# Editing a nanobody against a YokE-like PH domain

The target was a YokE-like PH domain-containing protein from Acidihalobacter aeolianus.

Target sequence: MAKQSGDDRFLTRRELKHLPELLLDDEQVISFASGIMDGNSWLIALTDMRIIFINKKFLWGMEFTSINLNQINAITGRTGIVMGAIAIEDGASTRTIKNVLKRCVNPFVQSANQALFALRQPRGA

Starting nanobody, numbered sequentially along the chain: EVQLVESGGGLVQPGGSLRLSCAASGRIYINNAMGWYRQAPGKGRELVAGINTQFGEIGYADSVKGRFTISRDNAKNTLYLQMNSLRPEDTAVYYCAFDNYGLNIYDEDEYEYWGQGTLVTVSS

The two are predicted to dock like this:
Amino acid sequence: MAKQSGDDRFLTRRELKHLPELLLDDEQVISFASGIMDGNSWLIALTDMRIIFINKKFLWGMEFTSINLNQINAITGRTGIVMGAIAIEDGASTRTIKNVLKRCVNPFVQSANQALFALRQPRGA
Amino acid sequence: EVQLVESGGGLVQPGGSLRLSCAASGRIYINNAMGWYRQAPGKGRELVAGINTQFGEIGYADSVKGRFTISRDNAKNTLYLQMNSLRPEDTAVYYCAFDNYGLNIYDEDEYEYWGQGTLVTVSS
């Protein structure tokens, strides 16, 4: 049985507790990853509509932003020996989340690409 | 909030079989982890089996490998434990555990929600 230190999980748990407040009524959460972006710790949540970036470093609330899936050009992952990174391209810029747990990179990227593929099915429904 | 309801426990003779069910309801994300734990009288709670949908991971305690099978109906958010070749030492209260973040199926502390338990008694 493997155990992980508690500090990383505590930060993620606080962000997860507040996530429902950010979701639309029909929005479904698919997957998570966490890491470092611009020197801060972020939780990124993949939903069926967007990727939500959540940072709890600021003041009284969570700082968050999101990129709608329809605005994403590419999502790629890279893995090193222990940690990895996820890069999200939206045409104007690339956001890269570093220090992502290696085991989380590929499942997140695969789920994200599946969500992108599903969104881009022919309009007619 | 997630709520878990276990069922399927009972009294069975050694060598018999039981199937436990755990229905999860509430705010359930697409990928999550669920597991079965058990606690025999006078003993600590121990992992029996766990499943994680994000990583496609299934794990078993050594004591149940080959006899127990964990499975899940994702559409119903229902976890199952098929218990075959039951032994008196399998007697315990079996608990369902659930977590929406779900990184490590083996860490009891990572499961946020727990059911009330269902009693399994294996006795002649």

All structures and outcomes here were computed rather than measured, with each effect judged by comparing predicted interfaces.

## Mutant 1: F55Y/D99E

With F55Y/D99E, predicted binding deteriorated sharply relative to the starting design. In the binder's CDR2, F55 had rested against target R103, C104 and P107, while D99 in CDR3 had formed a salt bridge with target R13. The mutant could not be placed reliably on the target. Both edits lengthened a side chain, so crowding was possible, but their effects could not be separated.

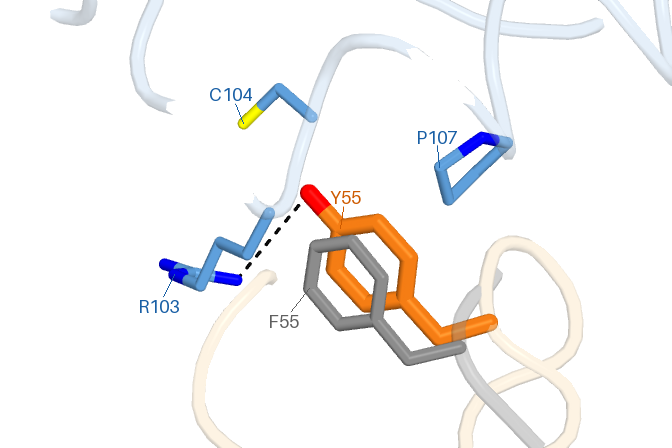
F55Y beside target R103, C104 and P107, with the old side chain in gray, the new one in orange and target residues in blue. The close-ups each come from a single predicted structure, whose polar contacts are dashed; a bond that most other predictions lack is treated as absent in the text.

## Mutant 2: F55I/E112W

The sequence containing F55I/E112W was predicted to bind more tightly than the starting design. Binder I55 kept contact with target R103 and C104 but did not reach P107. In CDR3, W112 lay against target R13, which the glutamate had only grazed. Binder Q54 also settled against target S31, while the backbone of binder L103 lost a hydrogen bond to target R103. Either edit could have supplied the gain, and both were carried forward.

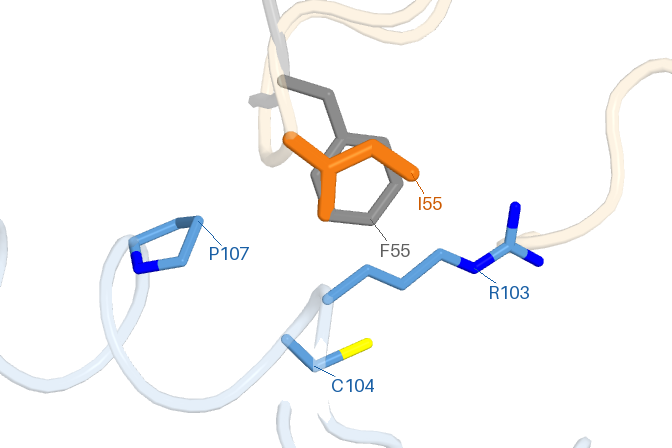
F55I with target R103, C104 and P107.

## Mutant 3: I30Y/D109Q

Against the best design so far, I30Y/D109Q was computed to bind far more weakly. Binder I30, in CDR1, had nestled against target Q28, V29 and I30, its backbone hydrogen-bonded to that of V29. Binder D109 had made a backbone hydrogen bond to target R13. No dependable arrangement emerged for the mutant. A bulky tyrosine may have disturbed the backbone pairing, though D109Q could also have contributed.

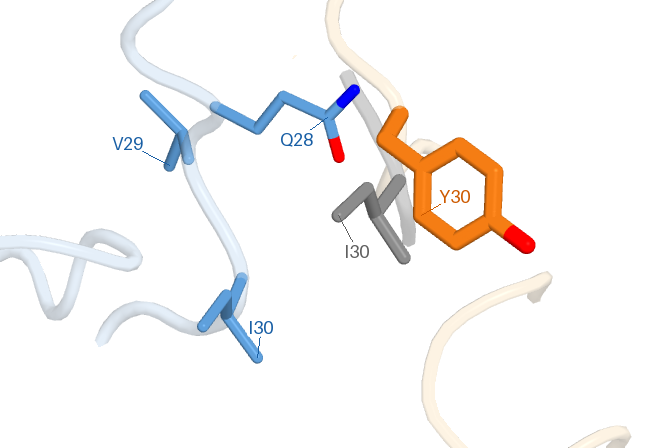
Binder edit I30Y with target Q28, V29 and I30.

## Mutant 4: Y29W/Y101M

Modelling suggested that Y29W/Y101M left affinity much lower than in the best design so far. Binder Y29 had touched target L19, V29 and F32, and tryptophan lost the F32 contact. Binder M101 kept the tyrosine's contacts with target L16 and F32 and reached L43, but lacked its hydrogen bond to the L16 backbone. The binder shifted, and its L103 met target F32. This hydrophobic patch seemed to need a particular shape as well as nonpolar side chains.

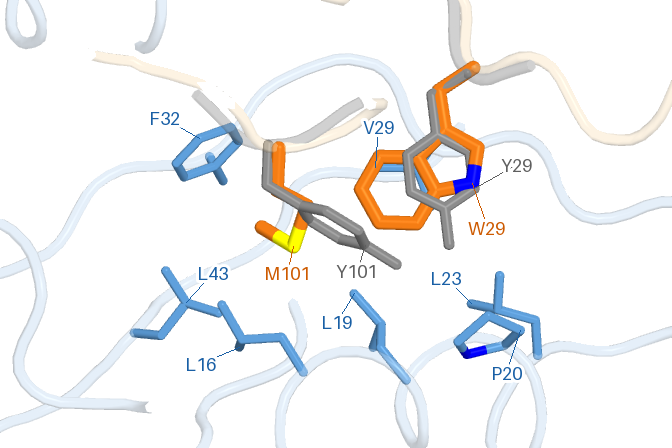
Y29W and Y101M among target L16, L19, V29, F32 and L43.

## Mutant 5: Y101E

With Y101E, the binder was expected to bind far less tightly than the best design so far. The CDR3 tyrosine had covered target L16 and F32, and without it the binder's placement became uncertain. The likely cost was trading an aromatic ring for a carboxylate, which gives up favorable contact with water when buried beside nonpolar residues.

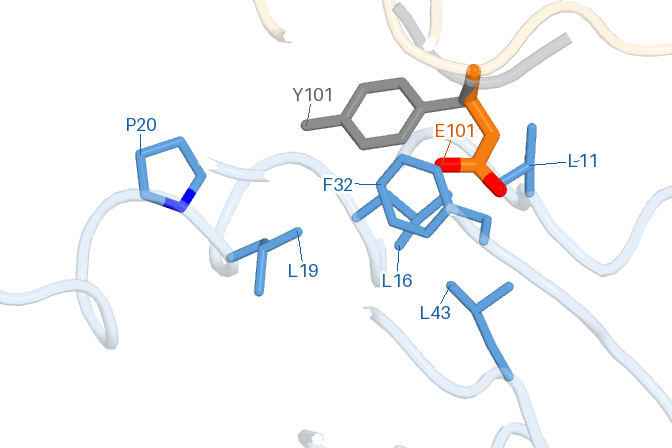
Y101E laid onto the earlier design's pose, near target L11, L16, L19 and F32.

## Mutant 6: W112E

Introduced into the best design so far, W112E improved the predicted affinity. Binder W112 had leaned on target R13, whereas the restored glutamate made no lasting target contact, so the contacts did not explain the gain. The edit was carried forward, leaving F55I as the only difference from the start. That isolated F55I as beneficial and showed that a successful pair can conceal an unhelpful edit.

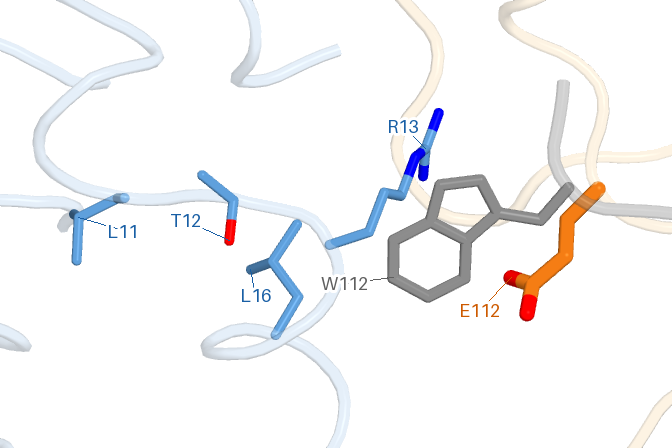
W112E near target L11, T12, R13 and L16.

## Mutant 7: D99Y

For D99Y, modelled binding deteriorated greatly relative to the best design so far. In this background, neither aspartate nor tyrosine at binder position 99 held a stable target contact, yet the binder moved. Its Y29 left target V29 and F32 for P20 and L23, and its R27 exchanged contact with target P20 for a hydrogen bond to the L24 backbone. The larger residue may have reshaped CDR3 and indirectly displaced CDR1.

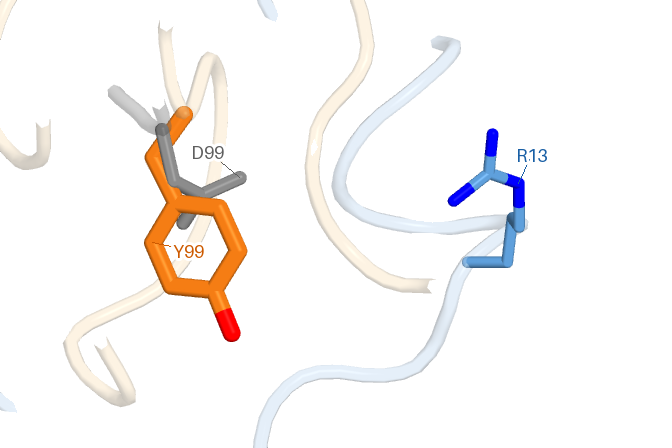
D99Y with target R13.

## Mutant 8: Q54V/E110Q

The sequence containing Q54V/E110Q was predicted to bind much more loosely than the best design so far. Binder Q54 had sat against target S31, hydrogen-bonding to it and to the F32 backbone, while binder E110 had only brushed target R13. The mutant had no trustworthy bound position. Valine's side chain cannot make hydrogen bonds, which made Q54V the likelier cause, although it was not tested alone.

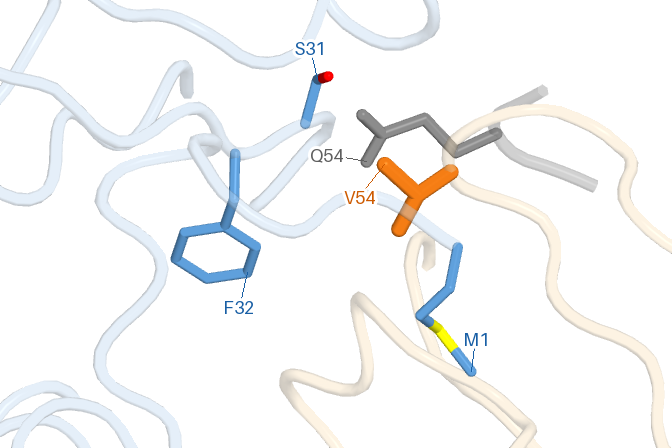
Q54V with target M1, S31 and F32.

## Mutant 9: Y29F/Y101L

Compared with the best design so far, Y29F/Y101L was far weaker in computed binding. Binder F29 retained contact with target L19 and V29 but lost F32, while binder L101 still touched target L16 and F32. Elsewhere, binder Q54 lost its hydrogen bond to target S31, and binder E110 gained a salt bridge with target R9. Keeping these positions hydrophobic was apparently insufficient, perhaps because a tyrosine hydroxyl or the ring at 101 mattered.

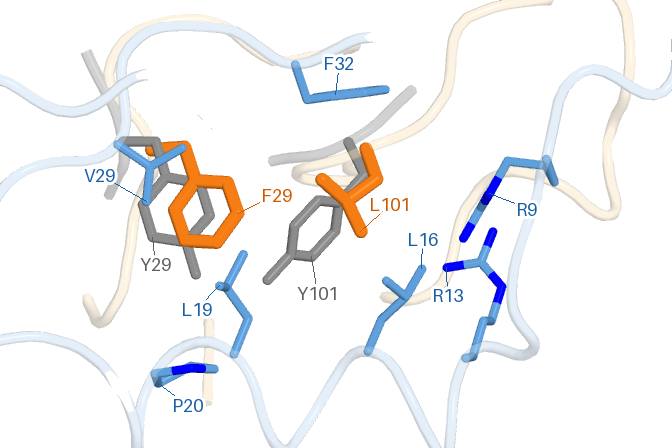
Y29F and Y101L with target L16, L19, V29 and F32.

## Mutant 10: I30G

The model indicated that I30G left affinity far below that of the best design so far. Glycine removed the binder side chain that had fitted against target Q28, V29 and I30, and no clear binding geometry remained. Although glycine can still form backbone hydrogen bonds, lost packing and added flexibility probably undermined the pairing with target V29.

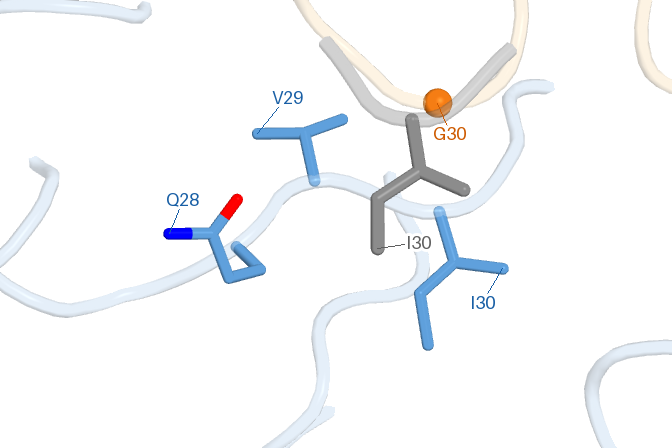
Binder edit I30G with target Q28, V29 and I30.

## Mutant 11: R27F

With R27F, the binder was expected to hold the target much less tightly than the best design so far. Binder R27, in CDR1, had lain against target P20, and the mutant could not be positioned with certainty. Aromatic rings often stack well on proline, so that contact alone did not explain the loss. Arginine's charge or flexible reach may have mattered.

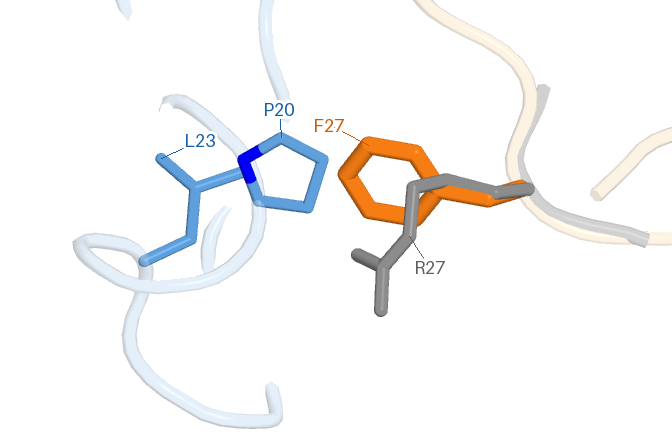
R27F laid onto the earlier design's pose, beside target P20 and L23.

## Mutant 12: G102Y

Introducing G102Y roughly conserved the predicted affinity of the best design so far. Neither residue at this CDR3 position engaged the target consistently, suggesting that the ring found room but nothing useful to touch. The edit was not carried forward.

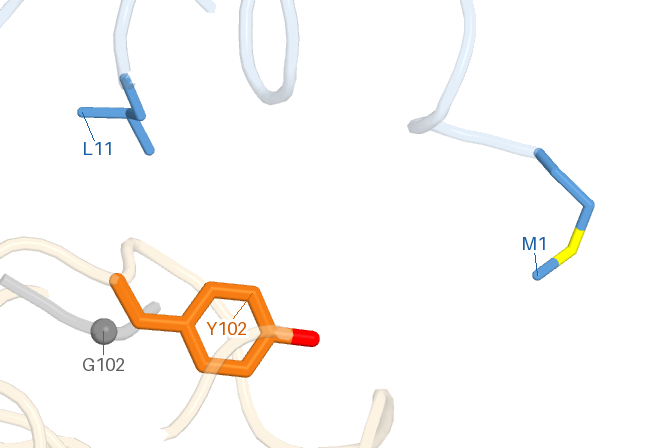
G102Y with target M1 and L11.

## Mutant 13: Y29I/G102L

With Y29I/G102L, computed binding fell steeply relative to the best design so far. Binder Y29 had spanned target L19, V29 and F32, while binder G102 had no regular partner. The mutant yielded no reliable complex. Since position 102 had tolerated tyrosine, losing the ring at 29 was the more plausible cause, though an effect of leucine could not be excluded.

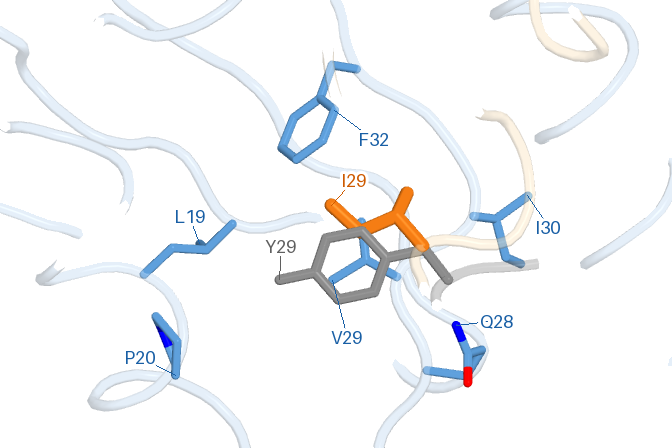
Y29I near target L19, P20, V29 and F32.

## Mutant 14: E110I

The sequence containing E110I was predicted to bind more tightly than the best design so far. Where binder E110 had only skimmed target R13, isoleucine fitted against target D8 and R9. Even charged residues offer nonpolar carbon atoms to pack against. That packing apparently outweighed a new close approach between binder D107 and target D8, both negatively charged. The edit was carried forward.

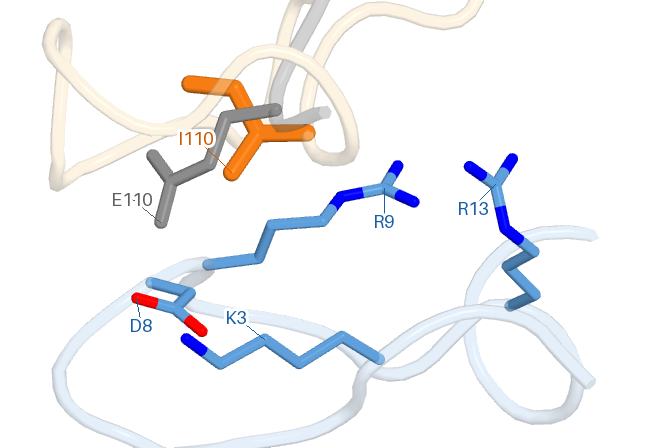
E110I with target K3, D8, R9 and R13.

## Mutant 15: R27E

Against the best design so far, R27E gave far weaker predicted binding. Binder R27 had rested on target P20, but the glutamate mutant found no well-defined position. Both phenylalanine and glutamate removed a long, positive side chain, which suggested that its reach or charge mattered, although no salt bridge accounted for this.

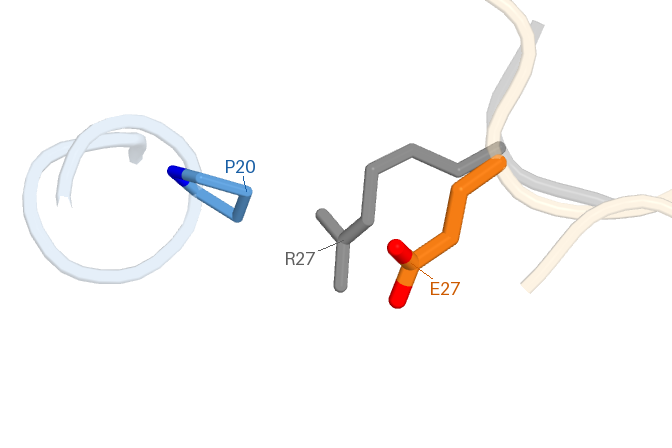
R27E laid onto the earlier design's pose, beside target P20.

## The final design

The best design overall was mutant 14, which carried F55I/E110I and was predicted to bind far better than the start, with a confidently modelled interface.

Final sequence: EVQLVESGGGLVQPGGSLRLSCAASGRIYINNAMGWYRQAPGKGRELVAGINTQIGEIGYADSVKGRFTISRDNAKNTLYLQMNSLRPEDTAVYYCAFDNYGLNIYDEDIYEYWGQGTLVTVSS

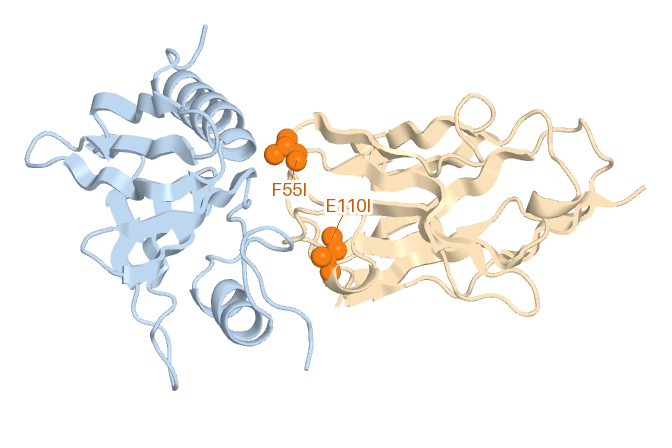
The whole final complex, with the target in pale blue, the binder in pale orange and the side chains changed by F55I/E110I as orange spheres.

## What this target wants from a binder

The predictions favored tyrosines at binder positions 29 and 101, covering the hydrophobic patch around target L16, L19, V29 and F32. In CDR1, they also favored arginine at 27 against target P20 and isoleucine at 30 beside the backbone pairing with target V29.

In CDR2, they favored isoleucine over phenylalanine at 55, against the target helix bearing R103 and C104, and probably a hydrogen-bonding glutamine at 54. In CDR3, isoleucine at 110 suited target D8 and R9, and glutamate was preferred to tryptophan at 112. In the final model, binder E112 and D99 formed salt bridges with target R13 and R9, respectively. Binder E57 paired with target R103, and binder L103 and N104 made backbone hydrogen bonds with target D8, though these positions were never varied.

The predictions argued against glutamate at binder position 101, glycine at 30, tyrosine at 99, phenylalanine or glutamate at 27, and replacing both interface tyrosines together. They favored preserving the central contacts and using compact, branched side chains at 55 and 110.